Designing a nanobody against a bacterial DUF4177 domain-containing protein

The target is a DUF4177 domain-containing protein from bacteria: MSAEETEYRVVETSSVTEEELTRLLNEYAGRGGWTFDGFHFAMREGSHRPSMAFALFHRKLKSEEGGEMC

The starting nanobody, numbered sequentially along its chain as the target is: QVQLQESGGGLVQAGGSLRLSCAASGSVSRFIVAGWYRQAPGKQREFVAISVGGVRNYAGSVKGRFTISRDNAKNTVYLQMNSLEPEDTAVYYCNVLTREGQYWGQGTQVTVSA

Co-folded model of the target and the binder:
Amino acid sequence: MSAEETEYRVVETSSVTEEELTRLLNEYAGRGGWTFDGFHFAMREGSHRPSMAFALFHRKLKSEEGGEMC
Amino acid sequence: QVQLQESGGGLVQAGGSLRLSCAASGSVSRFIVAGWYRQAPGKQREFVAISVGGVRNYAGSVKGRFTISRDNAKNTVYLQMNSLEPEDTAVYYCNVLTREGQYWGQGTQVTVSA
Repeated sequence: MSAEETEYRVVETSSVTEEELTRLLNEYAGRGGWTFDGFHFAMREGSHRPSMAFALFHRKLKSEEGGEMC
Repeated sequence: QVQLQESGGGLVQAGGSLRLSCAASGSVSRFIVAGWYRQAPGKQREFVAISVGGVRNYAGSVKGRFTISRDNAKNTVYLQMNSLEPEDTAVYYCNVLTREGQYWGQGTQVTVSA
């Protein structure tokens, strides 16, 4: 049996807009086994509006060594 | 000042349904991103559902059972939770992004009994 391993991905953008965030989800979520884990928004000091967004993803990797030949 | 008010949580038996609501008070632009996260005791907060543009996405554990929706005219986001399981027990938080900034709700408790 293969050990389960988790891979993480963070995709960043400096264009915090509806269009760009939608594009990121469509481009990455569900593809290659990636599961979306939410957005994180960062703001510059003194600003209430985000200057960066980070899309967080993970996936389970299945290591396969091939079966035993019986 | 924008405040998010969550409602609709409570105690429900396994197999039951709840509908959470999260309404913004004050003067805010439409929601750019609206989503739900949850935190069970002793665990880290985890993603549940998100709506941005015409796209909706769900955590694998809730896909097919939960539905996010929103009413932009009322600045409200909803989470319809069907076929609830004890493992769904958590405090549920709404999170929105508007032109004015990011906001979190105070959380509403959902408890699913066996």

All structures and binding outcomes here are computational predictions, not measurements.

What do the substitutions I50A and G53V, both in the binder's CDR2, do to the starting design? The variant is a poorer predicted binder. Originally Ile50 rests against the target's strand residues Phe36 and Phe39, and the Gly53 backbone hydrogen-bonds to the target's Glu18. The variant cannot be placed confidently on the target. Alanine may leave a hydrophobic gap, or valine may crowd the backbone contact. The starting design remains the incumbent, the best design so far.

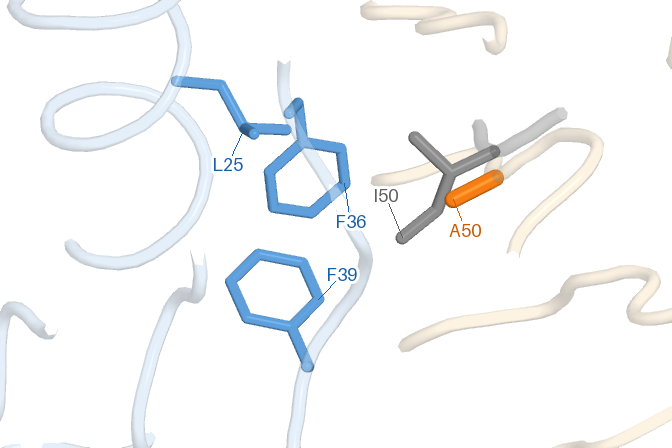
I50A near target Leu25, Phe36 and Phe39, with the old side chain gray, the new one orange and the target's residues blue. Throughout, dashed lines are the polar contacts of just the one model drawn; only those that persist from model to model count as bonds in the text.

How does the binder fare with V33A in CDR1 and L97Y in CDR3? It is a poorer predicted binder, and both are dropped. Val33 only grazes the target's Leu21, Phe39 and Phe41, while Leu97 packs against its Phe41 and Pro50. No reliable bound structure emerges, so it is only an inference that tyrosine is too bulky for leucine's place.

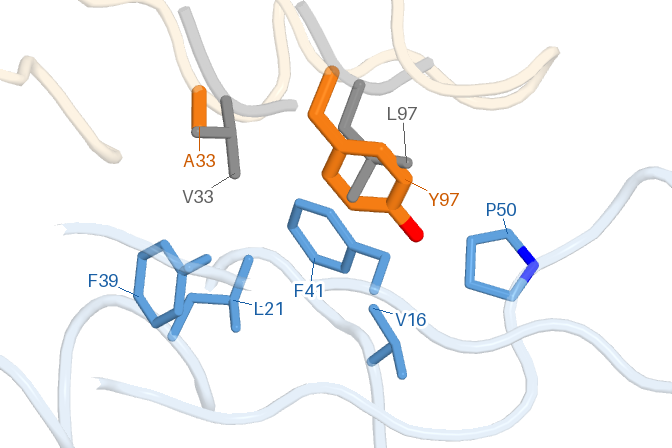
V33A and L97Y beside target Leu21, Phe39, Phe41 and Pro50.

What about Q102I alone, in CDR3? This variant is a comparable predicted binder, so the incumbent stays. Gln102 lies against the target's Phe41, and isoleucine keeps that contact while also reaching Pro50. A nonpolar side chain suits those rings, but the added contact brings no clear gain.

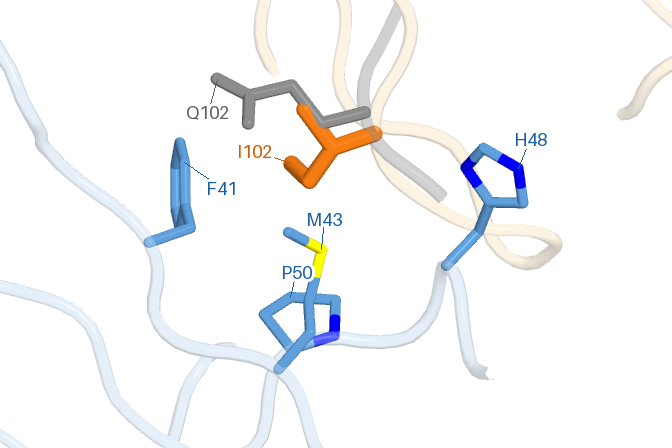
Q102I with target Phe41, Met43, His48 and Pro50.

What follows from combining R30K, L97Y and G101R? The result is a poorer predicted binder, and it is set aside. In the incumbent, CDR1's Arg30 forms a salt bridge with the target's Glu18, and CDR3's Gly101 brushes the target's His48. The variant's binding position is uncertain. Lysine preserves the positive charge, so suspicion falls more readily on the bulk added at 97 and 101, though no substitution is isolated.

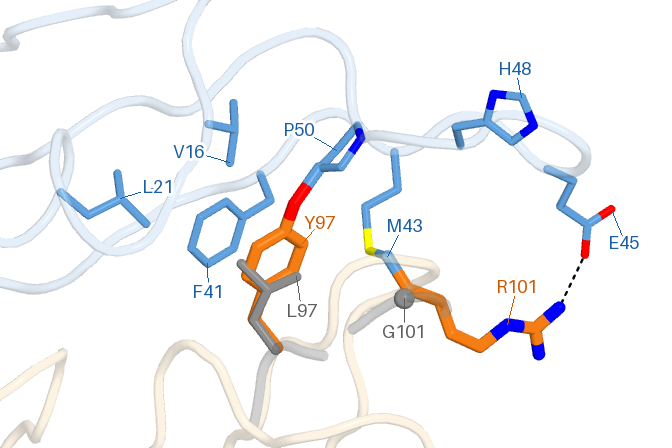
L97Y and G101R near target Phe41, Met43, His48 and Pro50.

How does R56T in CDR2, paired with Y103W in CDR3, compare? This variant is a better predicted binder and becomes the incumbent. Neither arginine nor threonine at 56 holds a steady contact with the target. Tyr103 has none either, but Trp103 packs against the target's loop residue His48. Tryptophan's larger ring system plausibly reaches where tyrosine cannot, although the gain belongs to the pair.

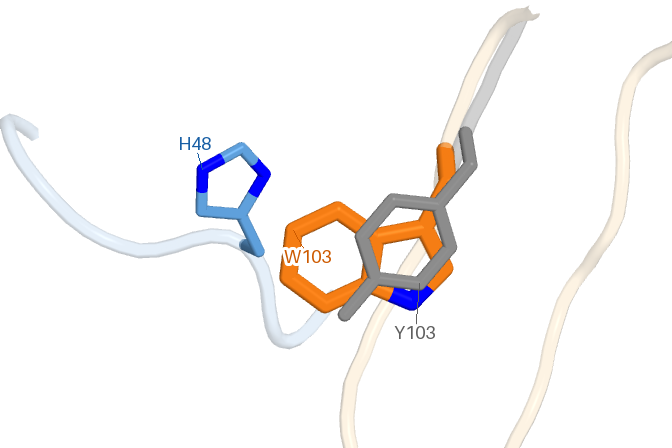
Y103W next to target His48.

What does Q102I do with Thr56 and Trp103 in place? It gives a similar predicted binder and is not kept. In this incumbent, Gln102 contacts the target's Phe41 and Met43, and its backbone hydrogen-bonds with His48. Isoleucine reproduces all of this. Backbone bonds do not need glutamine's amide, which may explain the tolerance.

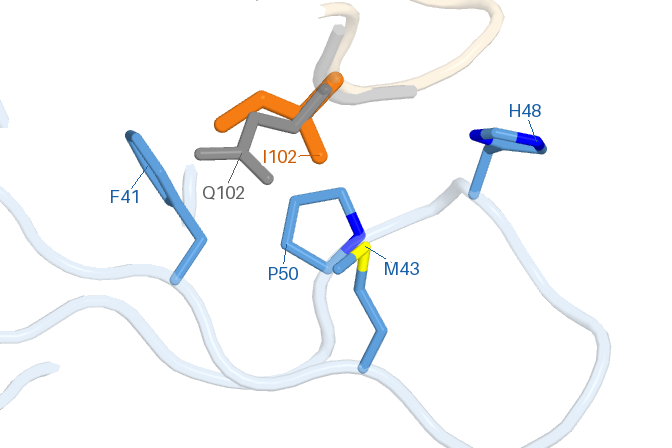
Q102I among target Phe41, Met43, His48 and Pro50.

What happens when N57Q lengthens a CDR2 side chain? The variant is about as good a predicted binder as the incumbent, which stands. Asn57 touches the target's Phe36, and glutamine extends to Ala29 as well. Elsewhere, the binder's Gln102 loses a backbone hydrogen bond to His48, perhaps offsetting the extra reach.

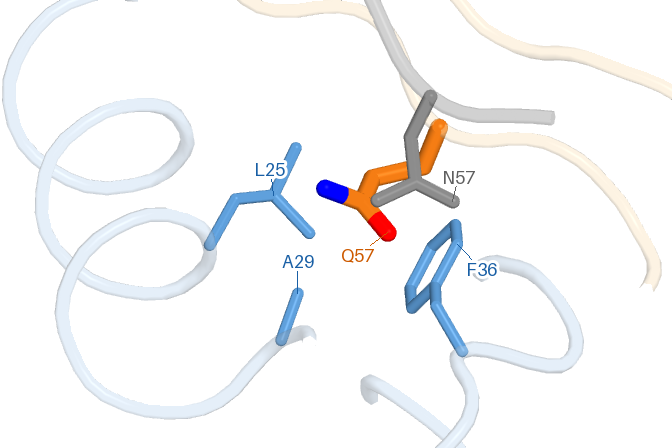
N57Q with target Leu25, Ala29 and Phe36.

What is the effect of G53P together with L97Y? The variant is a far poorer predicted binder and is discarded. The incumbent's Gly53 sits lightly against Glu18 and Thr22 on the target's helix, and its Leu97 against Phe41 and Pro50. With the substitutions, the model settles on no trustworthy complex. Proline restricts the backbone and cannot donate a hydrogen bond, so it may distort CDR2. Tyr97 has now appeared in three unsuccessful variants, though never alone.

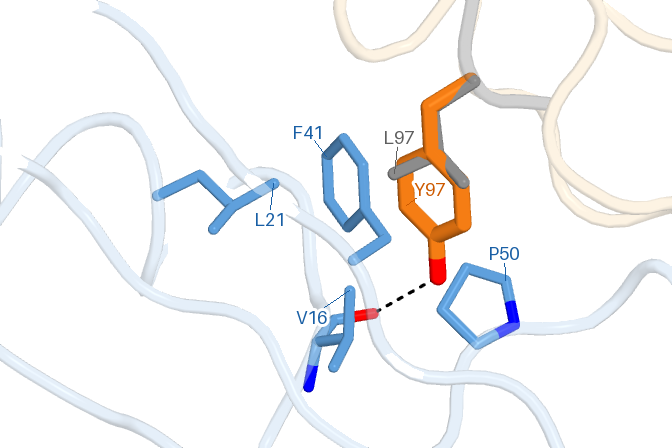
L97Y near target Val16, Leu21, Phe41 and Pro50.

How do V55G, G101Y and W103Y work together? They make a poorer predicted binder, and none is carried forward. Removing CDR2's Val55 side chain ends its contact with the target's Leu25. Tyr101 packs on His48, which glycine only skimmed, but Tyr103 gives up tryptophan's contact there. The binder's Asn57 also leaves Phe36, and its Gln102 loses a hydrogen bond to His48. The new ring apparently cannot make up for these losses.

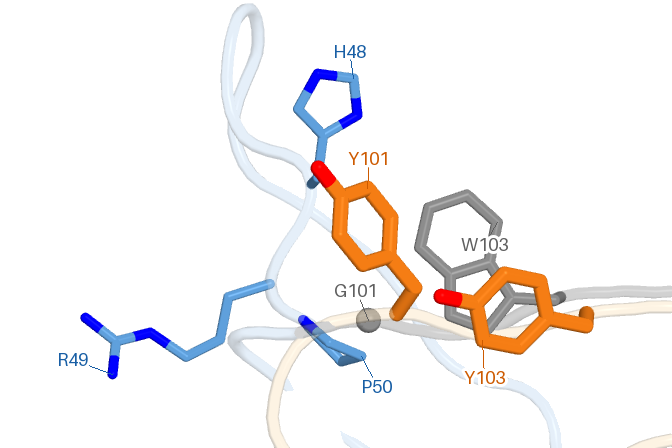
G101Y and W103Y beside target His48, Arg49 and Pro50.

What if Q102E puts a negative charge in CDR3? The variant is a comparable predicted binder, and the incumbent is unchanged. Glutamate keeps the contact with the target's Phe41 but loses Met43 and the hydrogen bonds with His48, while the binder's Val55 slips off Leu25. The contacts do not explain why this costs so little.

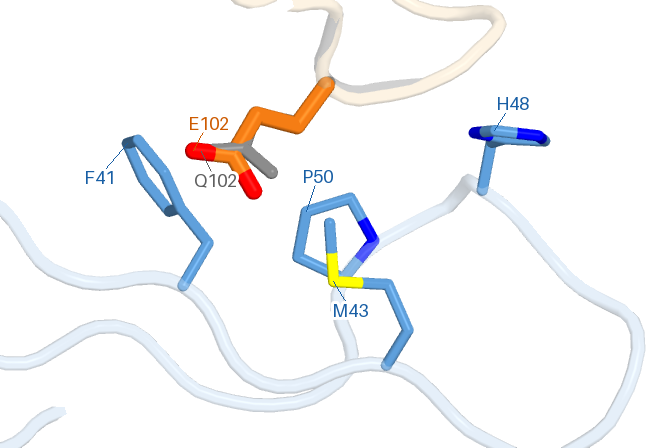
Q102E with target Phe41, Met43, His48 and Pro50.

What does N95G do at the base of CDR3? It yields a poorer predicted binder, so Asn95 stays. Asparagine only just reaches the target's Phe41, and glycine makes no lasting contact. Further along the binder, Trp103 loses its packing on His48 and Gln102 loses a hydrogen bond to it. Asn95 may therefore support the loop's shape, which flexible glycine would loosen.

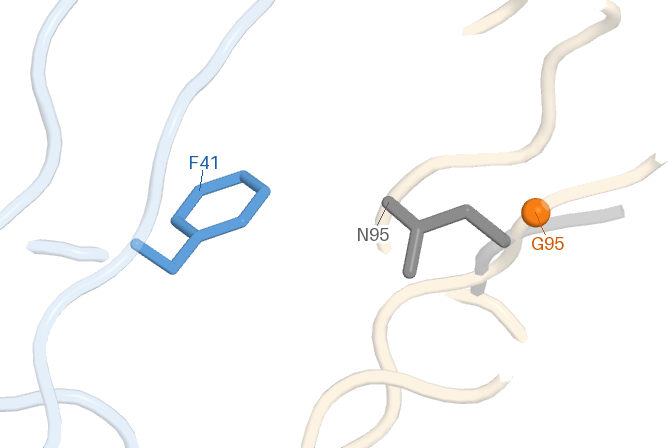
N95G near target Phe41.

How does the CDR3 pair L97V and G101A fare? It produces a similar predicted binder and is not adopted. The shorter Val97 keeps the target's Phe41 but loses Pro50. Ala101 packs on His48, while the binder's Gln102 and Trp103 lose their hydrogen bonds and packing there. Meanwhile its Ile32 gains Thr17, and its Gly53 hydrogen-bonds to Glu18. Gains at one end of the interface seem to balance losses at the other.

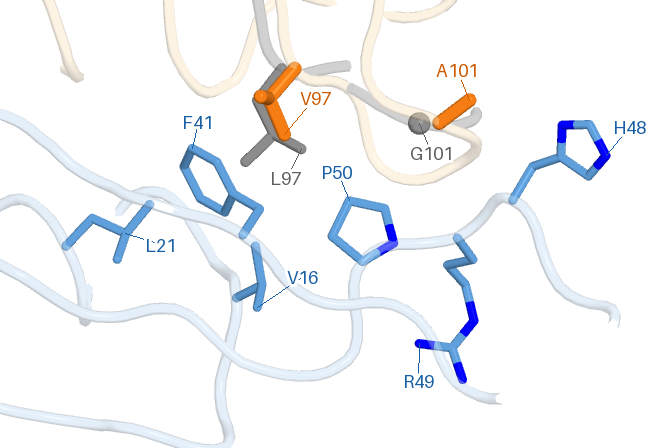
L97V and G101A with target Phe41, His48, Arg49 and Pro50.

What comes of I32R in CDR1? The variant is a better predicted binder and takes over as the incumbent. Like isoleucine, Arg32 packs against the target's Glu18. No new salt bridge is modelled, but a positive charge near this acidic residue is plausibly favorable. Elsewhere in the binder, Gly53 gains a backbone hydrogen bond to Glu18 and Gln102 reaches Pro50, although Val55 leaves Leu25 and Gln102 loses a bond to His48.

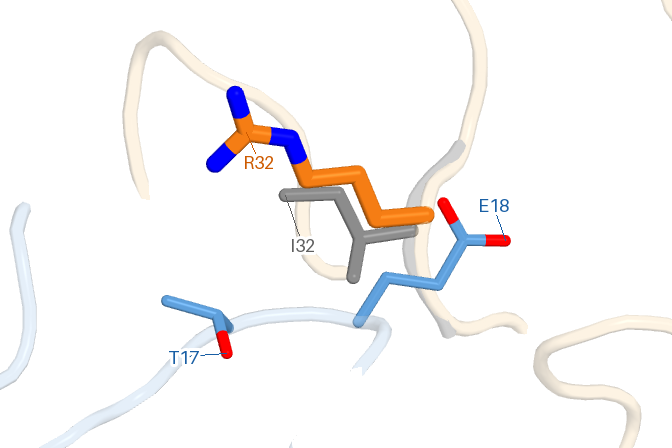
I32R beside target Thr17 and Glu18.

How does the design respond to R30I with I50N? It becomes a far poorer predicted binder, and both are rejected. Isoleucine cannot supply Arg30's salt bridge to the target's Glu18, and asparagine puts a polar amide where Ile50 meets Phe36 and Phe39. Either mismatch could be responsible, but the modelled complex is too uncertain to tell.

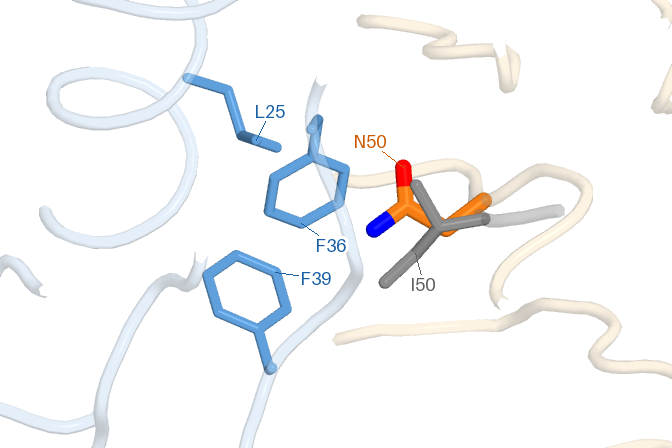
I50N near target Leu25, Phe36 and Phe39.

What about I50V with L97N? This is a poorer predicted binder, so the incumbent holds. Val50 still contacts the target's Phe36 and Phe39, and the binder's Val33 now packs on Phe39 too. Asn97 keeps Phe41 but loses Pro50. Val97 lost that contact in a variant that held level, so asparagine's polarity or a looser fit at 50 seems the likelier cause.

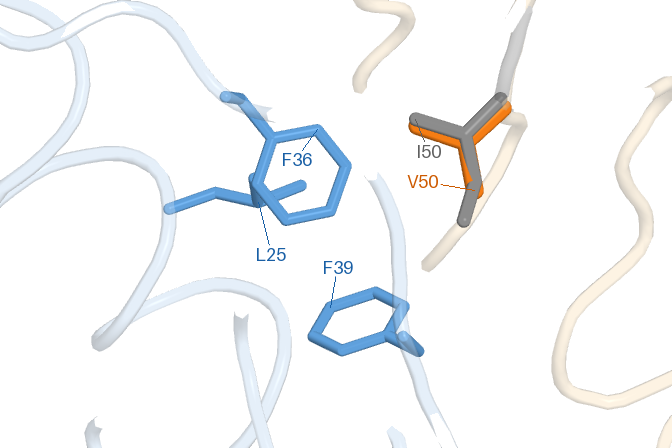
I50V with target Leu25, Phe36 and Phe39.

What does W103Q do on its own? It makes a poorer predicted binder, and Trp103 is retained. Glutamine fails to keep tryptophan's contact with the target's His48. The binder's Tyr37 also comes off Gly38 and its Gln102 off Pro50, though Val55 regains Leu25. This single substitution shows that position 103 matters to the prediction, probably because a broad aromatic face suits the histidine ring.

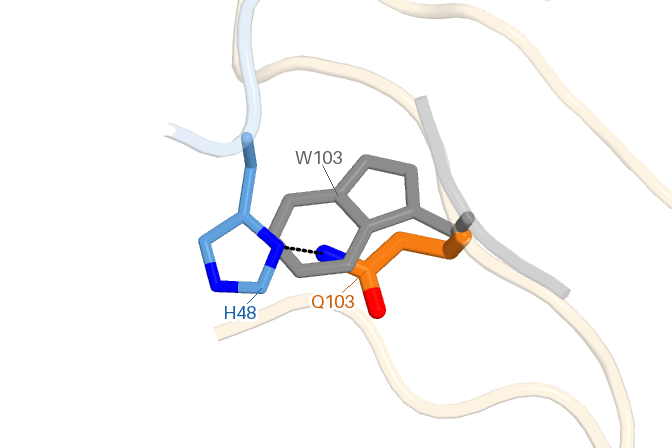
W103Q next to target His48.

How do R30L, G53L and E100D perform as a set? The variant is a far poorer predicted binder and goes no further. Leu30 loses the salt bridge to the target's Glu18. Leu53 trades a backbone hydrogen bond to Glu18 for packing against Glu18 and Glu19, acidic partners ill suited to a nonpolar side chain. CDR3's Asp100, like the glutamate before it, hardly meets His48. The binder's Val55 gains Thr22, and its Gln102 loses Pro50. The lost polar bonds to Glu18 are the likeliest explanation.

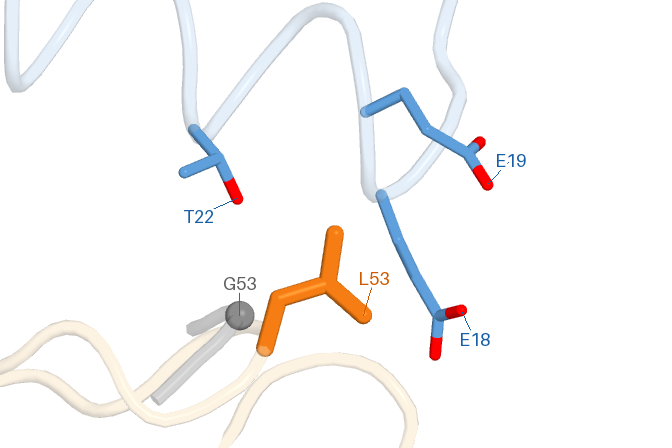
G53L beside target Glu18, Glu19 and Thr22.

What results from N57Q, L97M and Q102I together? The variant is a better predicted binder and becomes the incumbent. Gln57 adds the target's Leu25 and Ala29 to its Phe36 contact. Flexible Met97 turns from Phe41 and Pro50 toward Thr17 and Leu21, while Ile102 covers Phe41, Met43 and Pro50 and adds a backbone hydrogen bond to His48. The binder's Val55 returns to Leu25, though its Gly53 loses the bond to Glu18. N57Q and Q102I were each neutral on earlier incumbents, and L97M is untested alone, so the gain may come from methionine or from the combination.

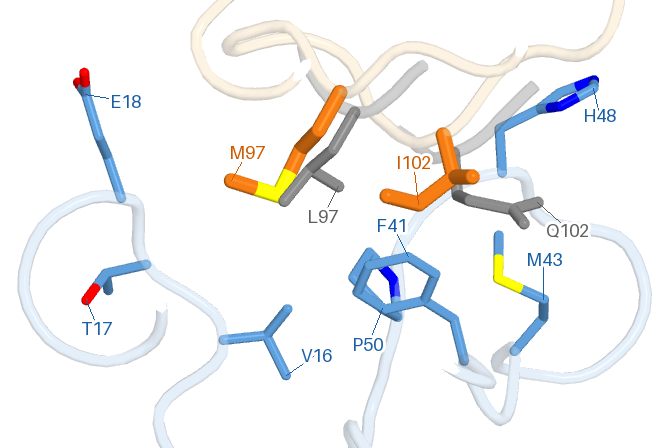
L97M and Q102I with target Thr17, Phe41, Met43, His48 and Pro50.

This last incumbent is the best design overall, carrying I32R, R56T, N57Q, L97M, Q102I and Y103W. It is a far better predicted binder than the start, with a moderately confident modelled interface.

Its sequence is: QVQLQESGGGLVQAGGSLRLSCAASGSVSRFRVAGWYRQAPGKQREFVAISVGGVTQYAGSVKGRFTISRDNAKNTVYLQMNSLEPEDTAVYYCNVMTREGIWWGQGTQVTVSA

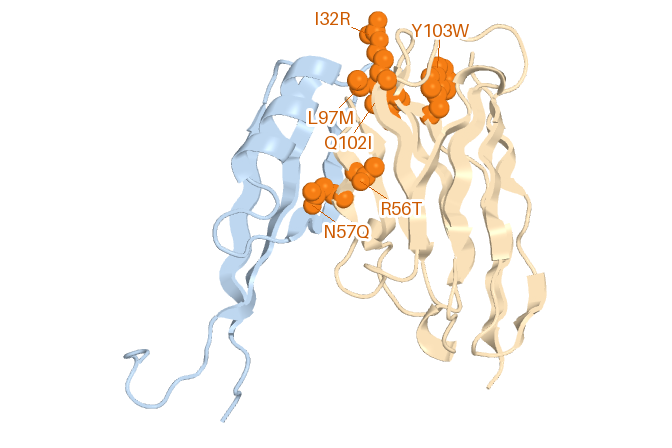
The whole final complex, with the target pale blue, the binder pale orange and the side chains that differ from the start as orange spheres.

What, then, does this target want from a binder? Near its Glu18, the predictions favor positive charge, with Arg30 forming the salt bridge and Arg32 alongside. Across its strand from Phe36 to Phe39, they favor hydrophobic cover from Ile50 and the unchanged framework residues Phe47 and Tyr37, the latter also hydrogen-bonding to the Phe39 backbone. Val52, Val55 and Gln57 meet the target's Leu25.

In CDR3, the predictions favor tryptophan at 103 against the target's His48, a nonpolar, nonaromatic side chain at 97, and asparagine over glycine at 95. Position 102 tolerates varied side chains, with isoleucine covering the target's Phe41, Met43 and Pro50 in the best design. The substitutions to avoid on their own evidence are N95G and W103Q. The predictions also disfavor replacing Arg30 or Gly53, shrinking Ile50 or making it polar, and placing tyrosine or asparagine at 97, though these were tested only in combinations.